# Fitting an antibody to an acidic helix

How does a binder grip a surface where carboxylates alternate with exposed hydrocarbon? Burying an acid without a partner is costly, while a hydrophobic patch needs a close fit. That is the problem posed by our target, an acyl carrier protein from Eubacteriales.

Target sequence: MFEAIKRILVEDMQVKPEDVTLEAELVNDLGINSLELADLILMCEEKFGIEIKDEDIHKFITVGDVVTYLTEQGVSLDSIKD

The starting binder is an antibody Fv: VH: EVQLVESGGGLVQPGRSLKLSCLASGSTSRIKLMKWIRQAPGKGLEWVASIRRRRSRAYYADTVKGRFTISRDNARNTLYLQMTSLRSEDTALYYCAAYELLRNKELREFWGPGTVVTVSS VL: EIVLTQSPTTMAASPGEKVTLNCLASSSVIDLTWYQQKSGASPKLWIYGTSNLASGVPNRFSGSGSGTSYSLAISSMEAEDVATYYCLHSQGLFPGTFGAGTKLELK

Co-folded model of the target and the binder:
């Protein structure tokens, strides 16, 4: 799951690979603004076939928060292999 | 550079339908999201709908949900807004806009000149 | 739904004056976007991510704020800065909301 999220951040959001850690804050450490955060959420919904609730968006402070949320939604790595 | 040109506006009666188009030209490969924004005469800006370039999932303002449908034809570089059950409150200048994120994380946004929709009996 | 309240509704400034436009959100947002619209023209992206100037925006413009309180400032008013300025947030999976705008006029 972490590697899948890292790939999105690097390839689609122009984040440096060396900056992506579970502890990295999306906004403060990776420089993702609100427009980019919204786009990241949409890419996650699309890639993993899930719906992320609007009320859960502010829980996404670190990369680890995203990984934990997707894992708790039961997302399988097999579902993201295209 | 991206250029956007809207068309399809006009005078229609309440309850009728109208389809707007927005043709995108130039270097369009970096467009991530396209949207419609409207501005009633003498009023401020109102976001209407958005669609991601690569997928069909669309997003709407509550004031237009169930009446308006945003769609795109990537082969023709054209964004559409199908409007149904039009009301006098839908009278506005309708802008098309496109969002890009460049490799240096520079954000760019392009707007068309707009197309006028007048809903009047 | 997050409501953005812009103040003042209208402001006049003389050339060289410092200008500050305010945008207050009804609840905390991550950042704010600003648009400039001149009479008879399409809006332009002006400031994004609270403080990043869009391409072509003069350095006399700045953006700041956090939480619920944000501002756009002009260090020295110029005639070309006459416009209406709108703030926007885009949280909640894209029901982005514009403020009502502040009209900036030349005194």
């Amino acid at each position: 799951m972490f590697e899948a999220i890292k790939r999105i951040l690097v390839e689609d959001m122009q984040v440096k690979p060396e900056d992506v850690t579970l502890e990295a804050e999306l906004v403060n450490d990776l420089g993702i603004n609100s427009l980019e955060l919204a786009d990241l959420i949409l890419m996650c919904e699309e890639k993993f076939g899930i719906e992320i609730k609007d009320e859960d968006i502010h829980k996404f402070i670190t990369v680890g928060d995203v990984v934990t949320y997707l894992t708790e939604q039961g997302v399988s790595l097999d579902s993201i292999k295209d | 550079e991206v250029q956007l040109v809207e068309s399809g506006g006009g005078l229609v009666q309440p309850g009728r339908s109208l389809k707007l188009s927005c043709l995108a030209s130039g270097s369009t490969s970096r467009i991530k999201l396209m949207k419609w924004i409207r501005q009633a005469p003498g009023k401020g800006l109102e976001w209407v709908a958005s669609i991601r370039r690569r997928r069909s999932r669309a997003y709407y303002a509550d004031t237009v949900k169930g009446r308006f449908t945003i769609s795109r034809d990537n082969a023709r570089n054209t964004l559409y807004l199908q409007m149904t059950s039009l009301r006098s409150e839908d009278t506005a200048l309708y802008y098309c806009a496109a969002y890009e994120l460049l490799r240096n994380k520079e954000l760019r946004e392009f707007w068309g000149p707009g197309t006028v929709v007048t809903v009047s009996s | 739904e997050i409501v953005l309240t812009q103040s003042p509704t209208t402001m006049a400034a003389s050339p060289g004056e410092k200008v500050t436009l305010n945008c207050l959100a009804s609840s905390s947002v991550i950042d704010l976007t600003w648009y400039q619209q001149k009479s008879g023209a399409s809006p332009k992206l002006w400031i994004y991510g609270t403080s990043n100037l869009a391409s072509g925006v003069p350095n006399r413009f700045s953006g700041s704020g956090s939480g619920t309180s944000y501002s756009l400032a002009i260090s020295s008013m110029e005639a070309e800065d006459v416009a209406t300025y709108y703030c926007l947030h885009s949280q909640g999976l894209f029901p982005g909301t514009f403020g009502a705008g502040t009209k900036l006029e030349l005194k």

H: and L: mark its heavy and light chains, target residues carry no prefix, and numbering is sequential along each chain. Every structure and outcome here comes from computational prediction, with no assay behind it. Each step modifies the parent, the best design so far.

## Around the central helix

Step 1 is H:R52→K + L:S90→L + L:L93→K. The arginine pairs with D39 and E46 and touches L42, the serine grazes the helix, and the leucine rests on I41, D54 and I57. Predicted binding is essentially unchanged, so the parent stays. H:K52 keeps only D39, L:L90 meets L35 and L:K93 pairs with D54; gains and losses may cancel.

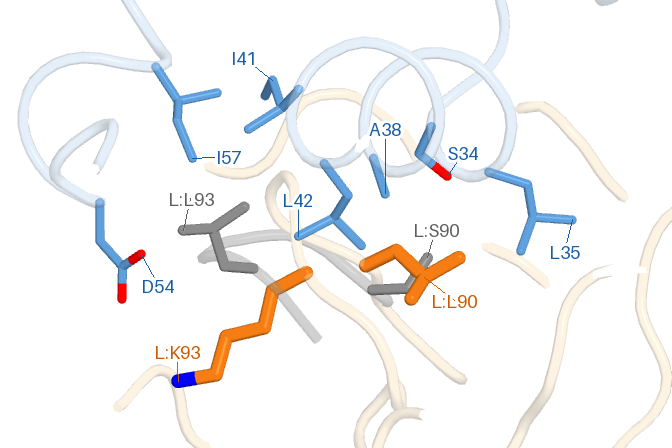
L:L93→K and L:S90→L near L35, I41, D54 and I57, with old side chains gray, new ones orange and target residues blue. Throughout, dashed lines are the polar contacts of just the one model drawn; only those that persist from model to model count as bonds in the text.

Step 2 is H:R52→Y + H:K105→R + L:G92→L. H:R52 holds D39, E46 and L42, H:K105 binds E36 and the M13 backbone, and the glycine skims D54 and I57. Predicted binding improves greatly, giving a new parent. The pose shifts: H:Y52 covers L42, H:R54 picks up D39, and L:L92 lies against S34, L37 and I57. H:R105 keeps E36 while reaching Q14 and the G31 backbone. Added packing with both acids still paired probably helps, though no substitution is isolated.

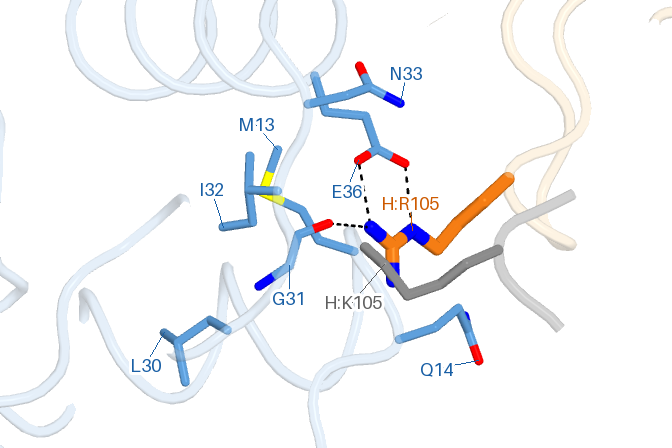
H:K105→R beside M13, Q14, G31 and E36.

In step 3, L:S90→N + L:F94→H, the serine is brushing S34 and L35 and the phenylalanine leans on D54. Predicted binding holds level, and neither is kept. L:N90 touches L35 while L:H94 finds no lasting partner, suggesting the phenylalanine contact matters little.

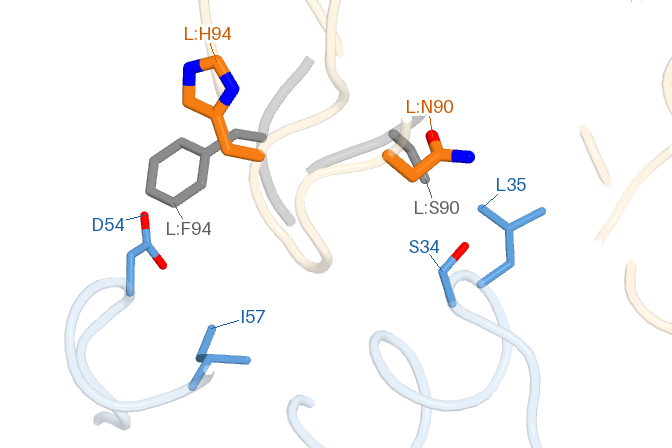
L:S90→N and L:F94→H near S34, L35, D54 and I57.

Step 4 combines H:R55→Y + L:D31→Y + L:L92→M. These residues respectively pair with E45, hydrogen-bond to S34, and contact S34, L37 and I57. Predicted binding falls sharply. H:Y55 moves onto L42, L:Y31 spreads across V27, N33, S34 and L37, and L:M92 retains L37 and I57. The new packing apparently cannot replace the lost S34 hydrogen bonds and salt bridges, including H:R54's to D39.

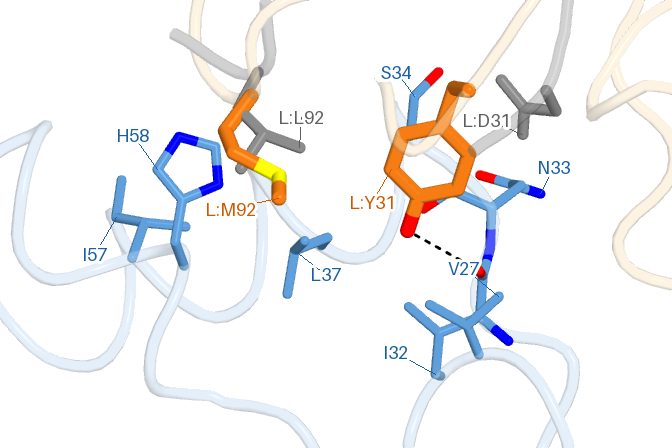
L:D31→Y and L:L92→M among V27, N33, S34, L37 and I57.

Step 5, H:R55→E + L:Y48→W, alters the partner of E45 and a framework tyrosine just within reach of N33. The result is reduced predicted binding. The tryptophan settles against N33, but the glutamate has no stable contact, plausibly because E45 and E46 repel it.

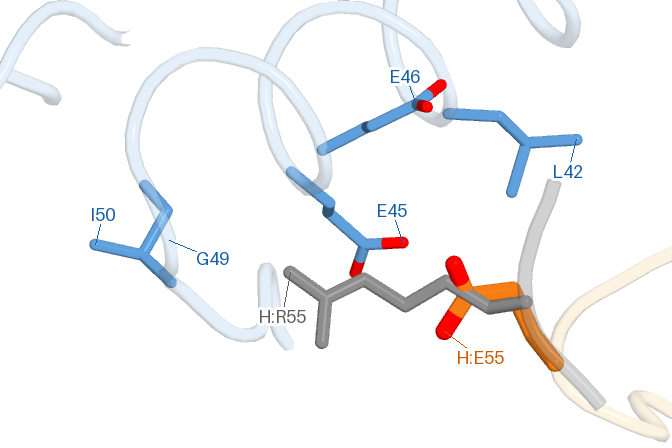
H:R55→E near L42, E45 and E46.

For step 6, H:L101→I + L:L93→G, the first leucine sits on E36 and the second on A38, L42 and I57. Predicted binding improves, and both are carried forward. H:I101 keeps E36, and the glycine merely skirts the target. Removing bulk may let neighbours settle: H:Y52 gains A38, H:Y59 gains D54, and the L:S90 backbone bonds to S34.

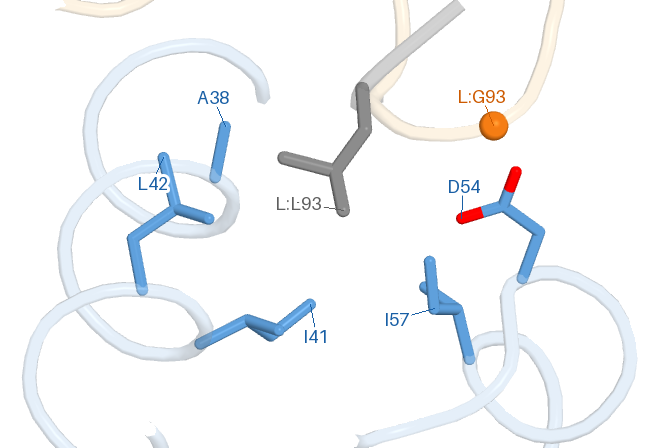
L:L93→G beside A38, L42, D54 and I57.

## The two ends of the site

Step 7 is H:R55→E + H:Y59→A + L:Y48→H. The arginine contacts E45 and the I50 backbone, H:Y59 hydrogen-bonds to D54, and L:Y48 grazes N33. Predicted binding is greatly reduced. Both heavy-chain positions disengage, while the histidine stays marginal. Charge repulsion is again a suspect, now compounded by losing the tyrosine's grip on D54.

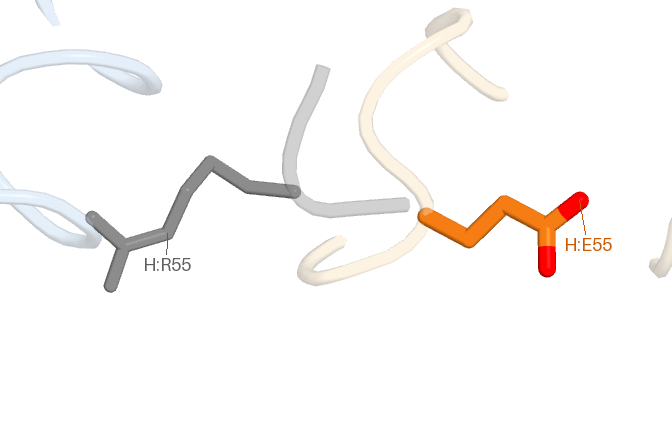
H:R55→E, with the old binder laid onto the new pose and no target residue close enough to draw.

Step 8 brings H:R103→E + H:N104→G + L:L92→Y. The heavy-chain pair hardly engages the target, whereas the leucine nestles among A38, I41, L42 and I57. Predicted binding declines. H:E103 stays peripheral and H:G104 gains a backbone bond to Q14, but L:Y92 touches only I57 and H58. The ring may fit that hydrophobic patch poorly.

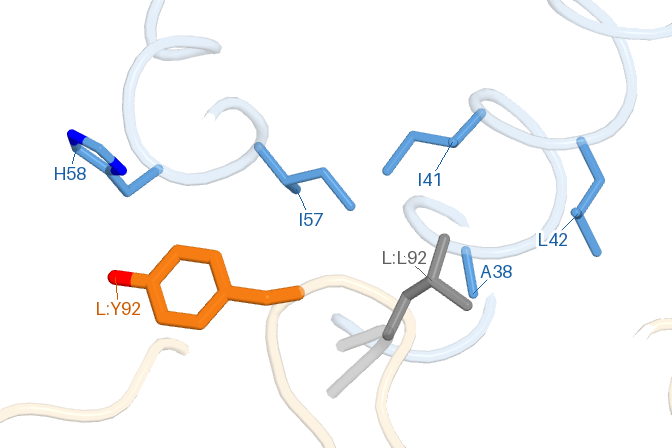
L:L92→Y among A38, I41, L42, I57 and H58.

In step 9, H:Y99→F + H:R105→N + L:D31→N, the original residues contact L35, the Q14/G31/E36 cluster and S34, respectively. Predicted binding drops steeply. No reliable pose emerges, so contacts cannot explain it, although asparagine lacks the charge to form a salt bridge with E36.

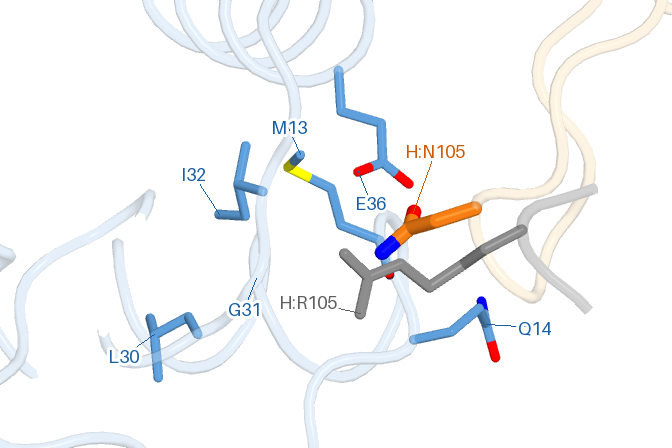
H:R105→N near Q14, G31 and E36, with the variant laid onto the parent's pose.

Step 10 is H:R57→K + H:R105→H + L:G93→K. H:R57 spans L42, E45, D54 and the I52 backbone, H:R105 pairs with E36, and the glycine is barely involved. Here predicted binding is much reduced. H:K57 lets go, and L:K93 takes over its polar partners; H:H105 hydrogen-bonds to E36 without a salt bridge. Arginine's broad, charged guanidinium seems hard to replace, and the lysine at L:93 may crowd its neighbours.

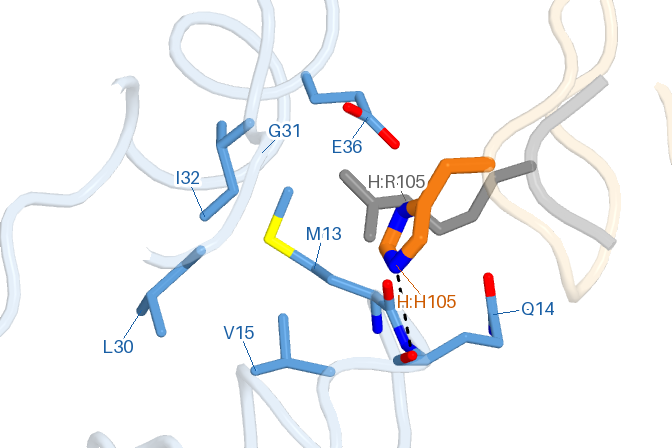
H:R105→H beside M13, Q14 and E36.

Step 11 makes H:R54→F + H:R57→H + L:G93→Y. H:R54 bridges D39 and E46 over L42 and M43, H:R57 bridges E45 and D54, and the glycine skims D54 and I57. A large loss in predicted binding follows. The phenylalanine disengages and the histidine keeps only L42 and a hydrogen bond to E45. L:Y93 covers I41, D54 and I57, but H:Y52, H:Y59 and L:L92 each lose contacts, perhaps through crowding.

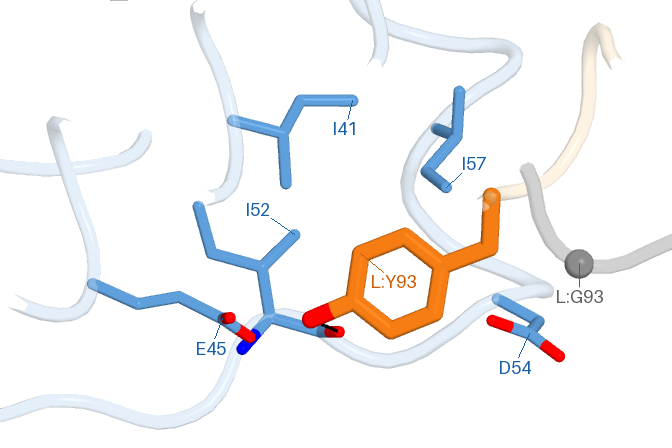
L:G93→Y near I41, I52, D54 and I57.

## L35, D39 and their neighbours

Step 12, H:I101→Y + L:G49→P + L:G93→I, replaces an isoleucine on E36 and glycines bordering N33 and D54. Predicted binding is far lower. The tyrosine bonds to E36, the proline meets N33, and L:I93 covers D54 and I57. H:Y59, however, loses D54, so the isoleucine may be displacing a better partner.

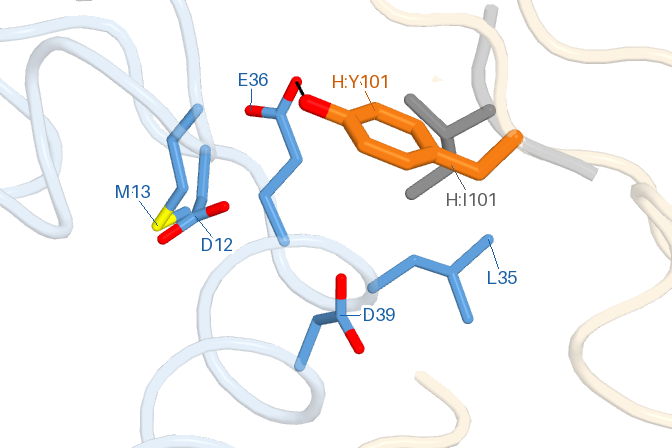
H:I101→Y near L35, E36 and D39.

Step 13 is H:K32→I + H:R103→Y + L:D31→T. The lysine pairs with D39, the arginine brushes Q14, and the aspartate hydrogen-bonds to S34. Predicted binding weakens markedly. H:Y103 remains peripheral, H:I32 presses on L35 and D39 without offering a charge, and L:T31 scarcely reaches S34. The two lost polar anchors are the likeliest cause.

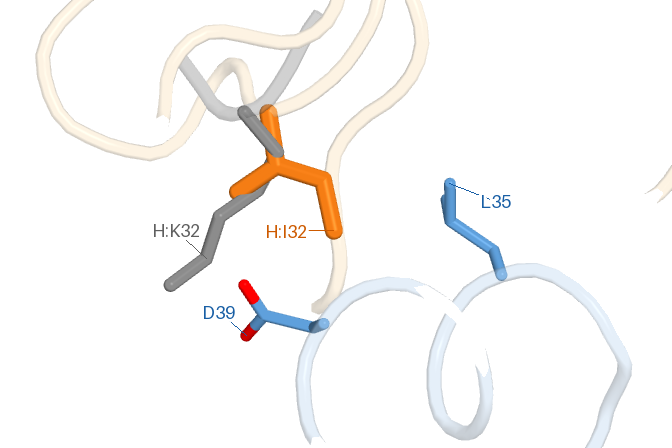
H:K32→I beside L35 and D39.

With step 14, H:K32→R + H:R57→D + H:Y99→Q, we change the partners of D39, of E45 and D54, and of L35. Predicted binding is heavily reduced. The complex has no dependable pose to inspect, but an aspartate facing two acids is a reasonable suspect.

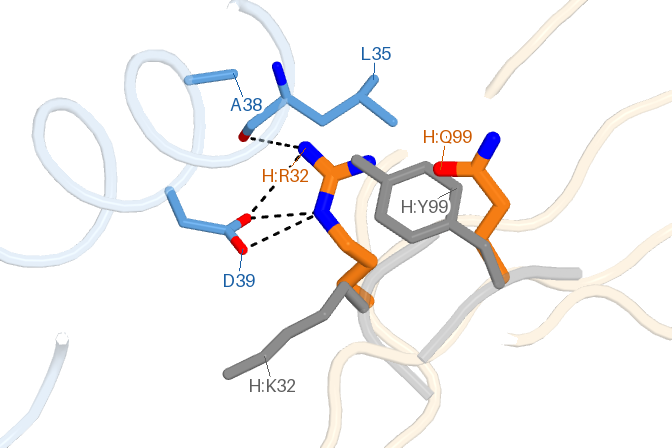
H:K32→R and H:Y99→Q near L35, A38 and D39.

Step 15 pairs H:R54→G + L:L92→I. The arginine holds D39, E46, L42 and M43, and the leucine sits on A38, I41, L42 and I57. Predicted binding barely moves, and the parent stands. The glycine contacts nothing, L:I92 keeps all but L42, and H:I101 gains L35. H:R54's salt bridges thus look dispensable, possibly because H:K32 also serves D39.

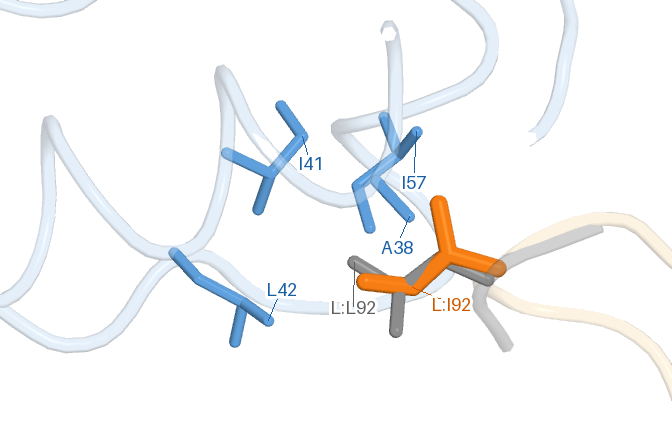
L:L92→I among A38, I41, L42 and I57.

Step 16 is H:L107→V + L:I30→V + L:Y48→E. The leucine rests on L35, the isoleucine on V27 and S34, and the tyrosine lies near N33. Predicted binding suffers a large drop. L:V30 keeps its contacts and L:E48 bonds to N33, but H:V107 leaves L35. Shortened reach, or added negative charge near an acidic target, could be responsible.

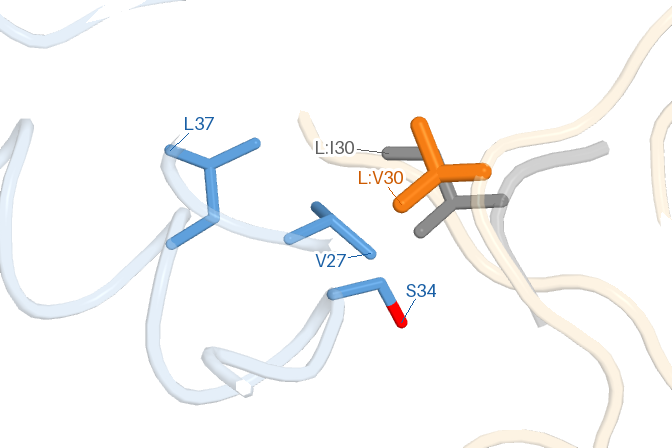
L:I30→V beside V27, S34 and L37.

Step 17, H:Y99→S + H:R103→P + H:L107→I, changes two residues lying on L35 and one grazing Q14. Predicted binding is improved, and all three are kept. The serine largely withdraws and the proline stays peripheral, while H:I107 holds L35, now joined by H:L33 and H:I101. Removing the ring may let these aliphatic side chains close in, and proline may stiffen the loop.

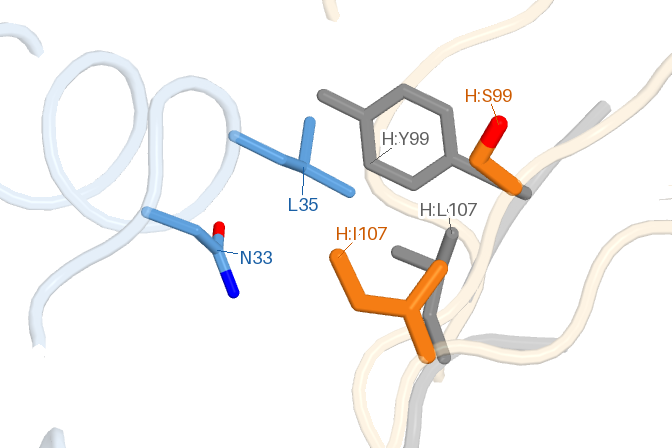
H:L107→I and H:Y99→S near N33 and L35.

## The whole interface

The best design combines steps 2, 6 and 17, and its predicted binding is greatly improved over the start, with a confidently modelled interface.

Final sequence: VH: EVQLVESGGGLVQPGRSLKLSCLASGSTSRIKLMKWIRQAPGKGLEWVASIYRRRSRAYYADTVKGRFTISRDNARNTLYLQMTSLRSEDTALYYCAASEILPNREIREFWGPGTVVTVSS VL: EIVLTQSPTTMAASPGEKVTLNCLASSSVIDLTWYQQKSGASPKLWIYGTSNLASGVPNRFSGSGSGTSYSLAISSMEAEDVATYYCLHSQLGFPGTFGAGTKLELK

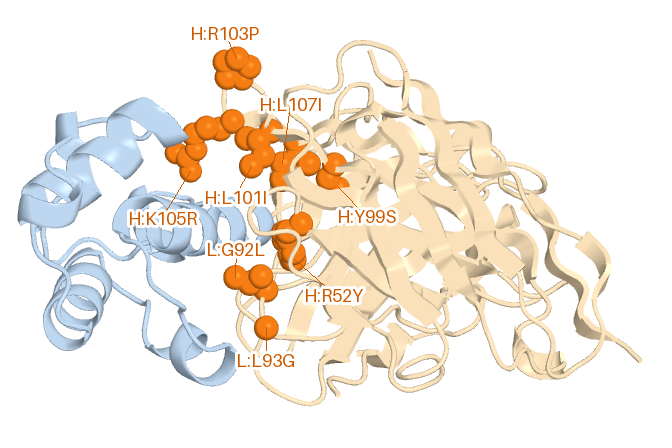
The final complex, with the target pale blue, the binder pale orange and side chains that differ from the start as orange spheres.

Because substitutions come in groups, preferences at single positions remain inferences. The predictions favor positive charge facing the acids: lysine at H:32 for D39, arginine at H:105 for E36, and arginines at H:55 and H:57 for E45 and D54. They also favor hydrogen bonds from H:Y59 to D54 and from L:D31 to S34.

Between these anchors, the preferred packing is tyrosine at H:52 over A38 and L42, leucine or isoleucine at L:92 against A38, I41 and I57, and aliphatic side chains at H:33, H:101 and H:107 around L35. H:R54 appears optional. The predictions argue against acids at H:55 or H:57, renewed bulk at L:93 once it is glycine, and trading the polar anchors for extra hydrophobic contact.